Client: The target is a carboxypeptidase regulatory-like domain-containing protein from Planctomycetota: MVTVKGVVKAGGKPVPHCKVGLFPDVEGFDPSKHGYGFGMTNDKGEFEIQHPNGTKGIFPGTYKVTFVAWVDSKGKAIPPETKPSEVPGGVKNLLPSKYEALSDTPERLTVSKEGAEANFDLSTQ
My starting design is a 77-residue minibinder: QFFHSSYGSMDKEFEHEMKEFERVAKENGVSEKKLKKFFKKLDLDYEEFLKKIEDMPNAALMVLEFVLILLKMYFAQ

The predicted pose of the binder on its target:
Amino acid sequence: MVTVKGVVKAGGKPVPHCKVGLFPDVEGFDPSKHGYGFGMTNDKGEFEIQHPNGTKGIFPGTYKVTFVAWVDSKGKAIPPETKPSEVPGGVKNLLPSKYEALSDTPERLTVSKEGAEANFDLSTQ
Amino acid sequence: QFFHSSYGSMDKEFEHEMKEFERVAKENGVSEKKLKKFFKKLDLDYEEFLKKIEDMPNAALMVLEFVLILLKMYFAQ
């Protein structure tokens, strides 16, 4: 397991509370052979990848990278402790929908045995 | 419908993901036994995961959605 940290920006601006997903870029997913992990960005757009069990790090490999950033009706990021069903006016995704879909995301990351510094600057359209 | 009792109190985004999960499971013959085995492969406890689905904050929903994508990658391919 190696460390993966980075920053998510969109149009040059940090994206707070962005859900970042790393899915193995393989045919025939096997959890015993392939890595997988996710993170959520802080107020500065910074994240660190962890396993769903909470362990930090991920296996080396090549990944498709997904991004989702929910905002309220005023465009404010949804805090991690907030239930989306309780947000007045509902939630919407700040980011273009292609980044949310595993099949459509153009973003890739190669993680070496030394880890990776995973910095992204996403399109706003 | 091994997730049916959980739907009545769920966020609409979560409800949508759970319906997609059930569709994928049905199309691929995924039993509860297969799900428990898959969760063990992910080093996760299936029953503890299900306990969290009734009243999820944004952070917990992120984990659920991530795991549901992994499930789809595993069983729908």
């Amino acid at each position: 397991m190696v460390t993966v940290k980075g920053v998510v920006k969109a149009g040059g601006k940090p994206v707070p509370h962005c859900k970042v997903g790393l899915f193995p870029d393989v045919e025939g997913f096997d959890p015993s052979k392939h890595g997988y992990g996710f993170g959520m960005t802080n107020d500065k757009g910074e994240f660190e990848i962890q396993h769903p069990n909470g362990t930090k790090g991920i296996f080396p490999g090549t990944y498709k990278v997904t991004f989702v950033a929910w905002v309220d009706s005023k465009g404010k990021a949804i805090p991690p402790e907030t239930k989306p069903s309780e947000v007045p006016g509902g939630v919407k995704n700040l980011l273009p929908s292609k980044y949310e879909a595993l099949s459509d995301t153009p973003e890739r990351l190669t993680v070496s045995k030394e880890g990776a510094e995973a910095n992204f600057d996403l399109s706003t359209q | 419908q091994f997730f049916h009792s959980s739907y009545g109190s769920m966020d609409k985004e979560f409800e949508h993901e759970m319906k997609e999960f059930e569709r994928v499971a049905k199309e691929n013959g995924v039993s509860e036994k297969k799900l428990k085995k898959f969760f063990k492969k992910l080093d996760l406890d299936y029953e503890e995961f299900l306990k969290k689905i009734e009243d999820m904050p944004n952070a917990a929903l992120m984990v659920l959605e991530f795991v549901l994508i992994l499930l789809k990658m595993y069983f729908a391919q």
How does it sit?

Consultant: All structures and binding effects here are computed predictions, not experimental findings. The binder's fourth helix crosses the target's strands, with M62, V63, F66, I69, L70 and M73 covering an aromatic surface around target F23, F29, Y36 and F38. Binder N58 and A59 hydrogen-bond to the backbone of the target's P80 loop, while binder residues 41–44 meet target P31 and H51–N53.

Client: What does M56→Q + F66→Q do?

Consultant: It is predicted to strengthen binding and becomes the parent sequence. Binder Q66 gives up part of the ring's footprint but hydrogen-bonds to the backbone of target L22 and G37, plausibly satisfying polar groups amid the aromatics. Binder position 56 has no steady contact either way, though neither edit is isolated.

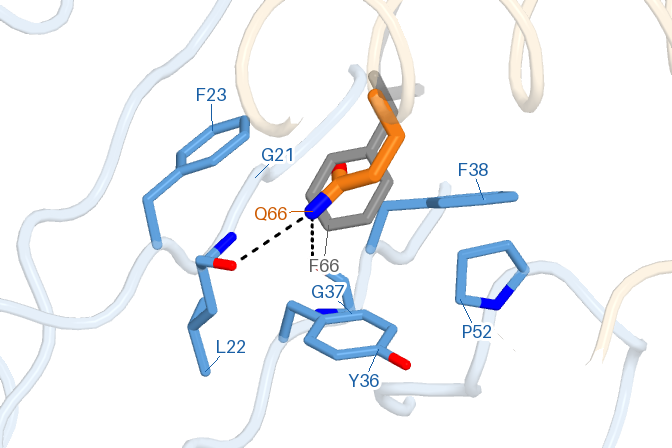
F66→Q near target L22, F23, G37 and F38, with the old side chain gray, the new orange and target residues blue. These views use one predicted model apiece and draw its polar contacts as dashes; the text follows the consensus of the predictions, so the two can differ.

Client: And V63→L + Q66→I?

Consultant: This mutant is predicted to strengthen binding, so both edits carry forward. Binder position 63 moves from target F38 to P52, and I66 trades glutamine's hydrogen bonds for nonpolar contact with target F23, Y36 and F38. Better combined packing may repay that loss.

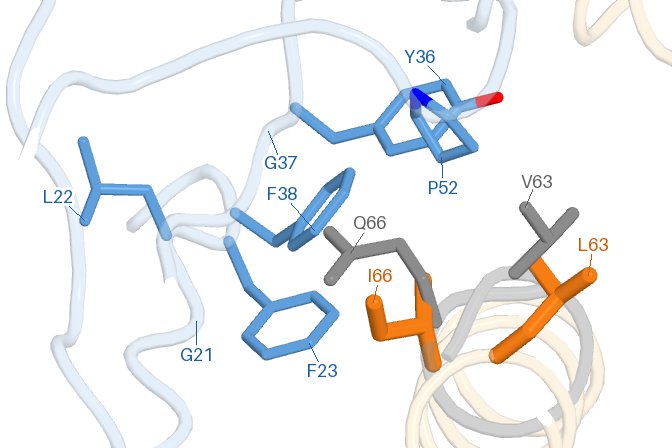
V63→L + Q66→I among target F23, Y36, F38 and P52.

Client: What about D11→M + I69→F?

Consultant: The pair is predicted to weaken binding. Binder F69 reaches beyond target F23 to P24 and L102, but M11 loses aspartate's hydrogen bond to target S85, and the pose shifts.

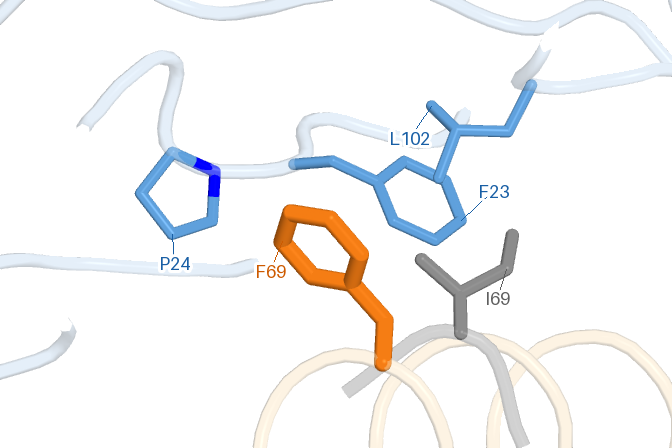
I69→F beside target F23, P24 and L102.

Client: L61→E + L70→V?

Consultant: Binding is predicted to weaken greatly. Binder E61 loses leucine's contact with target W70. The shorter V70 still meets target F23, F29 and Y36, perhaps less snugly.

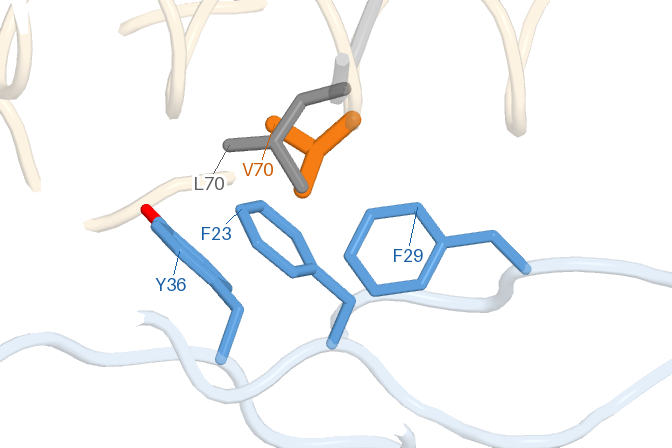
L70→V beside target F23, F29 and Y36.

Client: How does binder F38→D + L44→A fare?

Consultant: It is predicted to weaken binding severely. Binder F38 lay against target F29, and L44 against target H51 and P52. Losing that hydrophobic bulk may be responsible, but the mutant cannot be placed reliably, so its contacts are unknown.

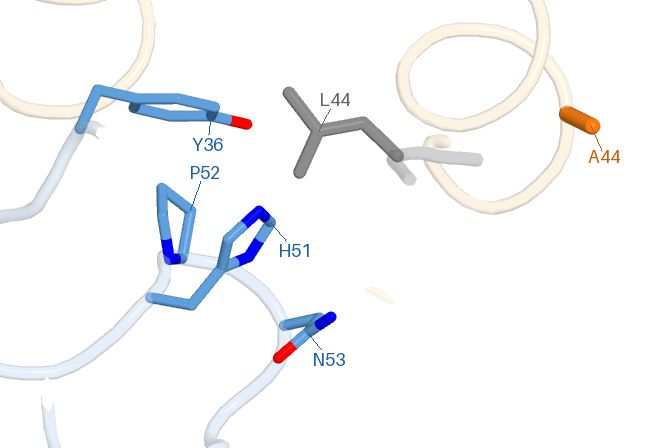
L44→A laid onto the parent's pose, near target H51, P52 and N53.

Client: L44→I + I69→T?

Consultant: Together they are predicted to weaken binding. Binder I44 keeps target P52 but loses H51, while T69 still meets target F23 with less nonpolar surface.

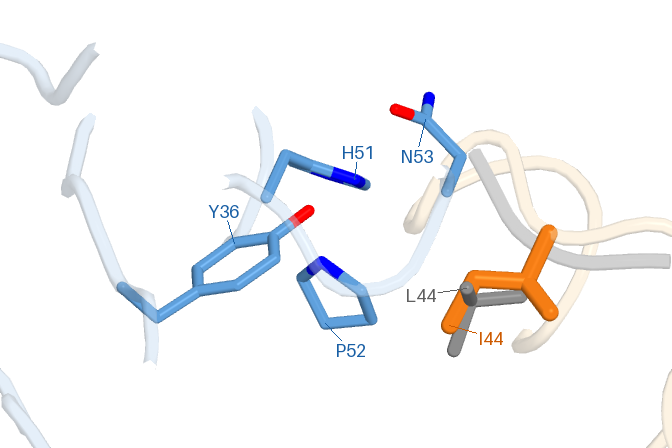
L44→I near target Y36, H51, P52 and N53.

Client: What happens with P57→T + I66→H?

Consultant: This is predicted to strengthen binding and becomes the parent sequence. Binder T57 keeps target E81, adds T82 and hydrogen-bonds to the P80 backbone. Binder H66 retains isoleucine's aromatic neighbours and bonds to the backbone of target G37. Histidine may suit this site by combining a flat ring with polar nitrogens, though either edit could supply the gain.

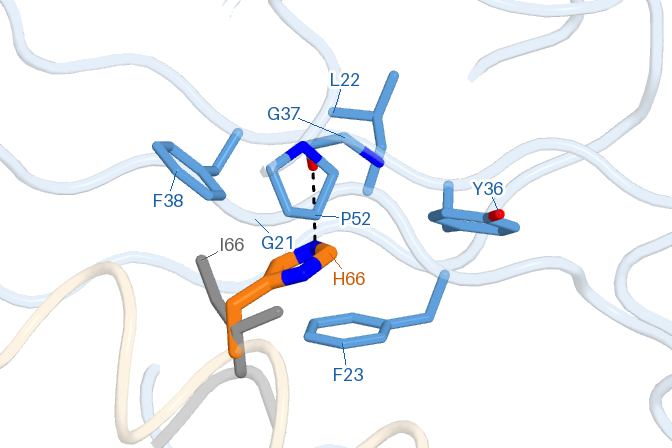
I66→H among target F23, Y36, G37 and F38.

Client: T57→S + N58→Q?

Consultant: Predicted binding is about the same, so the parent sequence stays. Binder S57 preserves the hydrogen bond to target P80. Binder Q58 loses the bond to target K19 but gains one to the P79 backbone, possibly an even trade.

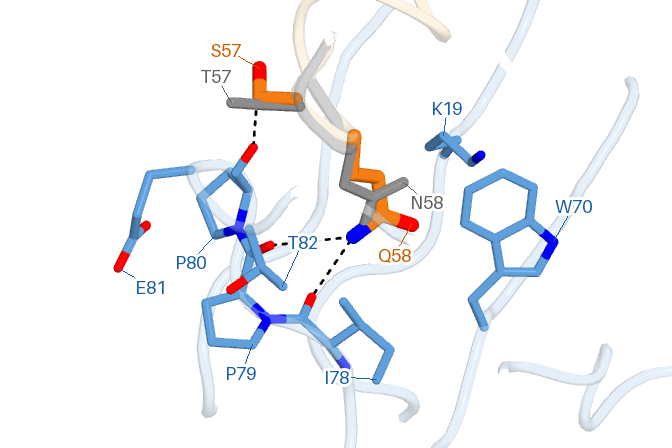
T57→S + N58→Q by target K19, W70 and I78–T82.

Client: And E13→S + H66→E?

Consultant: That mutant is predicted to weaken binding sharply. Binder S13 loses target W70 and P84. Binder E66 touches target K19 and F38 but abandons F23, Y36 and the G37 bond; a carboxylate probably suits this aromatic surface poorly.

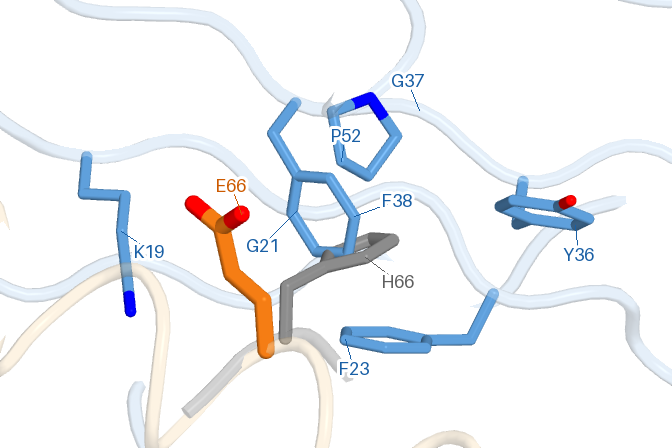
H66→E near target K19, F23, G37 and F38.

Client: What about E13→Q + H66→R?

Consultant: It is predicted to weaken binding. Binder Q13 also loses target W70 and P84. Binder R66 keeps target F23 and F38 and bonds to the K19 backbone, but gives up Y36 and G37, perhaps being too long for histidine's niche.

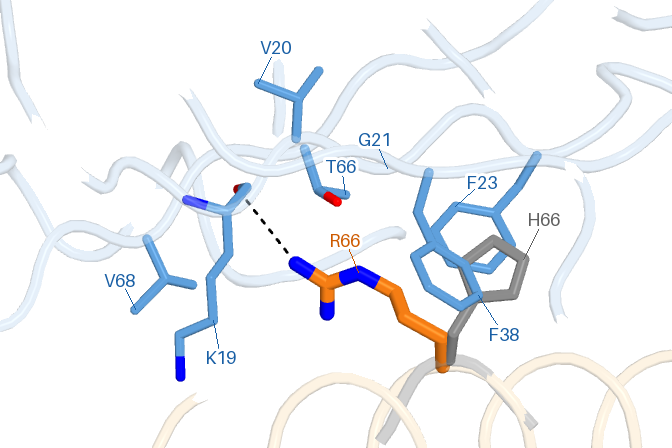
H66→R near target K19, F23 and F38.

Client: M62→G + Y74→W?

Consultant: These edits are predicted to weaken binding. Binder M62 covered target K19 and F38–M40, whereas glycine only grazes K19. Despite its size, binder W74 scarcely reaches target F29 and P31, where tyrosine rested.

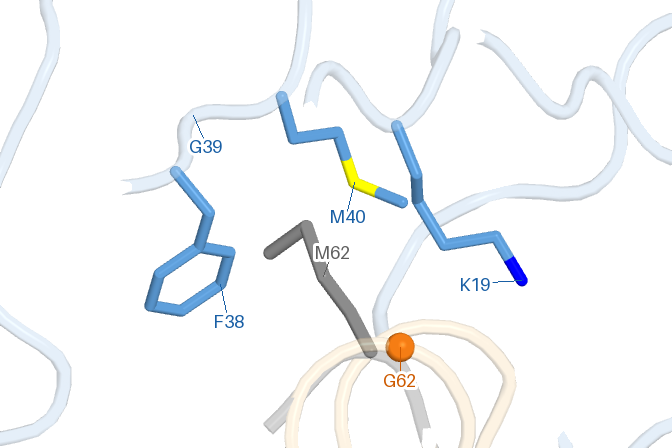
M62→G beside target K19, F38, G39 and M40.

Client: How about D11→G + K52→R?

Consultant: Little change in binding is predicted, and neither edit is kept. Binder G11 loses the hydrogen bonds to target S85. New bonds from binder R52 and E13 to the backbone of target P52 and S85, respectively, may compensate.

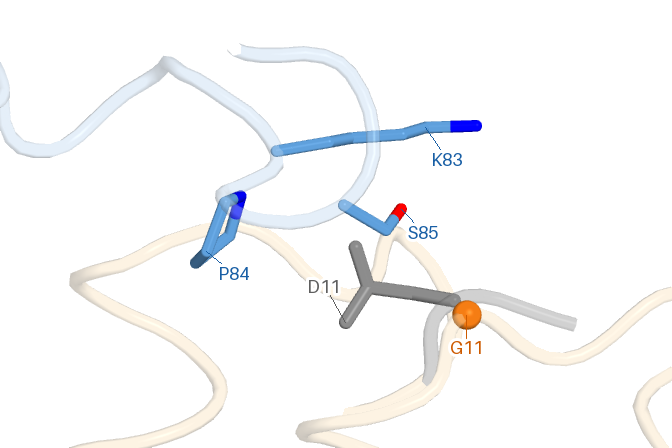
D11→G beside target K83, P84 and S85.

Client: Binder F38→E + L42→F?

Consultant: Binding is predicted to hold roughly level, leaving the parent sequence in place. Binder E38 loses target F29, but F42 picks it up while retaining leucine's contacts, so one ring may substitute for another.

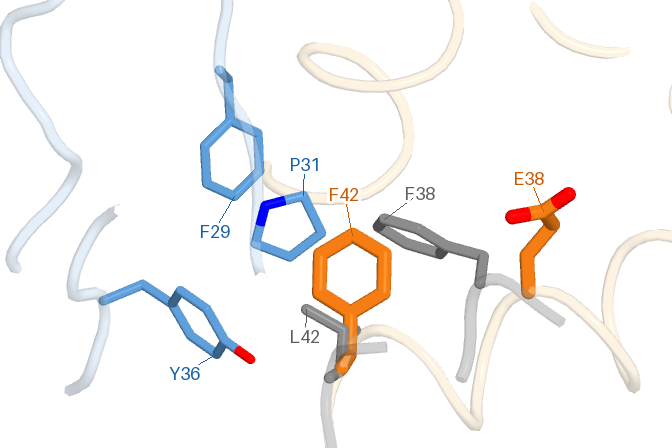
Binder F38→E + L42→F by target F29, P31 and Y36.

Client: What does L44→I + H66→E do?

Consultant: It is predicted to weaken binding. Binder I44 loses target N53. Binder E66 forms a salt bridge with target K19, apparently too little to offset the losses, which include histidine's contacts with target F23, Y36 and G37.

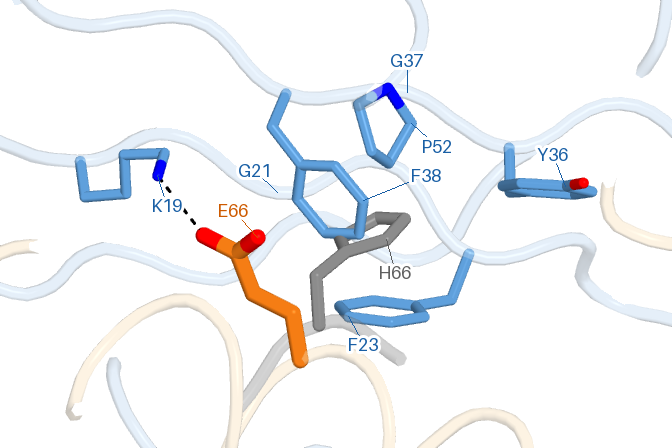
H66→E among target K19, F23, Y36 and F38.

Client: And L44→I + I69→T on the current parent sequence?

Consultant: Here predicted binding is essentially unchanged, and the edits are dropped. Binder I44 keeps target P52 but loses N53, and T69 stays against target F23. The contacts do not clearly explain why this pair cost more earlier.

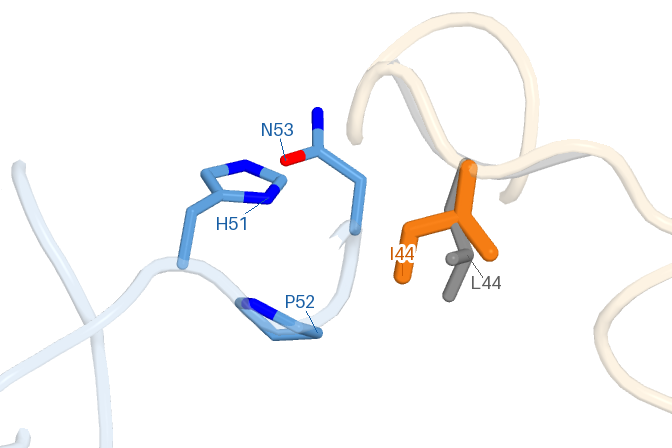
L44→I beside target H51, P52 and N53.

Client: H66→P + I69→T?

Consultant: This is predicted to weaken binding greatly. Binder T69 still meets target F23, but P66 loses target Y36 and the G37 bond. Proline lacks a backbone NH and may also distort the main interface helix.

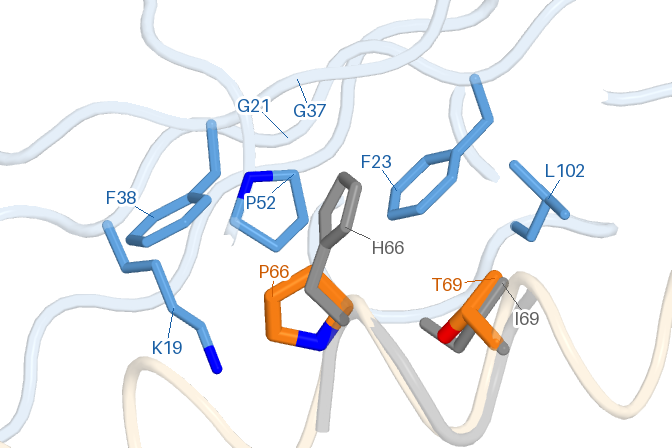
H66→P + I69→T near target F23, G37 and F38.

Client: What about L42→M + L44→F?

Consultant: The prediction is for similar binding, so neither carries forward. Binder M42 still rests against target P31 and Y36, though without the backbone bond to Y36, and F44 keeps target P52 and N53. Both sites seem to accept other large hydrophobic residues.

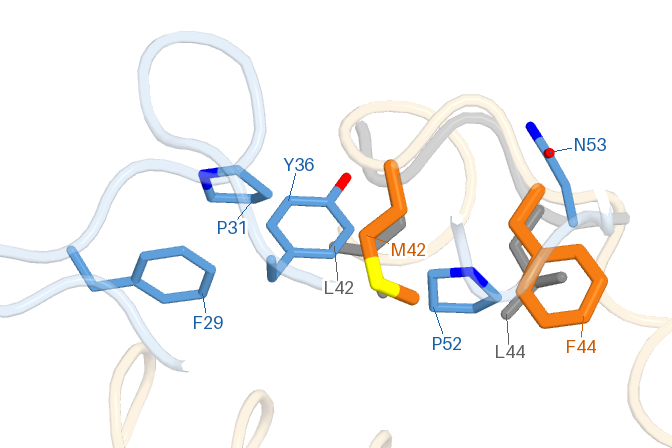
L42→M + L44→F by target P31, Y36, P52 and N53.

Client: D11→I + L42→E?

Consultant: Binding is predicted to weaken severely. Binder I11 loses target P84 and S85. Binder E42 hydrogen-bonds to target H51 and N53 but leaves P31 and Y36, a largely nonpolar patch that probably disfavors charge, and the pose moves.

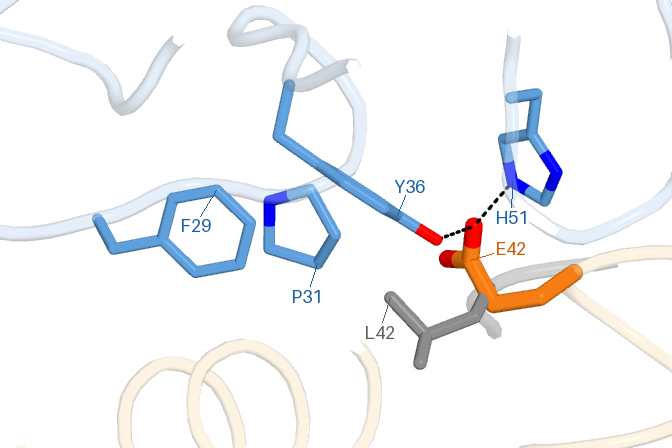
L42→E near target F29, P31, Y36 and H51.

Client: And T57→S + L61→E?

Consultant: Predicted binding is about unchanged, and the parent sequence stays. Binder S57 keeps the bond to target P80. Binder E61 loses target P84 but retains W70 and forms a salt bridge with K19. That hints that L70→V drove the earlier large loss alongside L61→E, though the parent sequences differ.

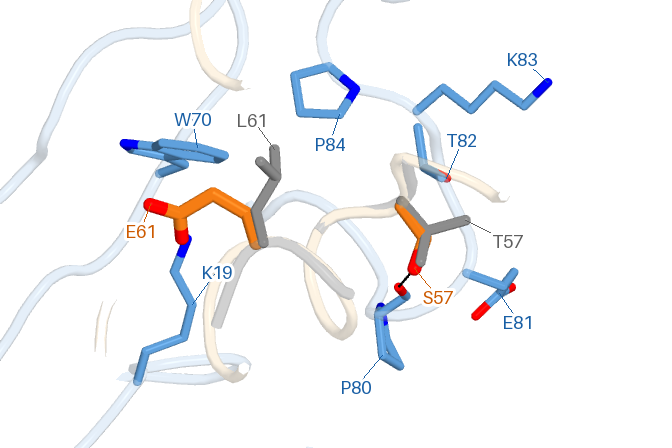
T57→S + L61→E near target K19, W70, P80 and E81.

Client: Which design comes out best overall?

Consultant: The one carrying M56→Q + P57→T + V63→L + F66→H, which has a confidently modelled interface and is predicted to bind far more strongly than the start: QFFHSSYGSMDKEFEHEMKEFERVAKENGVSEKKLKKFFKKLDLDYEEFLKKIEDQTNAALMLLEHVLILLKMYFAQ

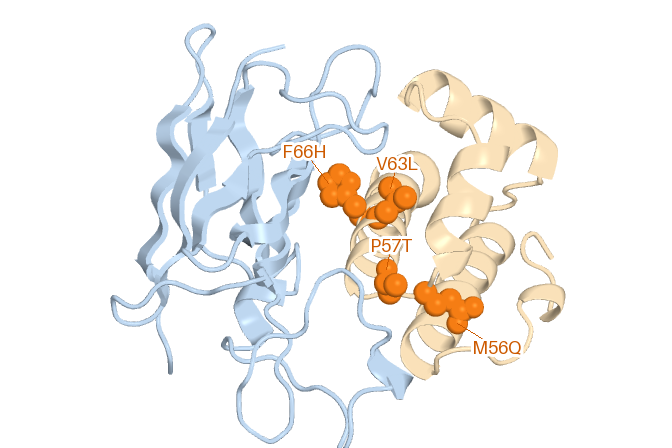
The final complex, with the target pale blue, the binder pale orange and side chains that differ from the start as orange spheres.

Client: So what does this target want from a binder?

Consultant: The predictions favor a hydrophobic helix face, with binder M62, L63, I69, L70, M73 and Y74 covering the target's aromatic surface. Within it, binder position 66 favors an uncharged side chain, with histidine offering both ring contact and a bond to the target's G37 backbone. At the edges, they favor a small hydroxyl side chain at binder 57 and an amide at 58 for the target's P80 loop, and large hydrophobic residues at binder 42 and 44 for target P31, Y36 and P52.

Because the edits come in pairs, individual effects remain inferences. Still, the predictions argue against charge or proline at binder 66, glutamate at 42, much smaller side chains at 44 or 62, valine at 70, and giving up binder E13's contact with target W70 and P84.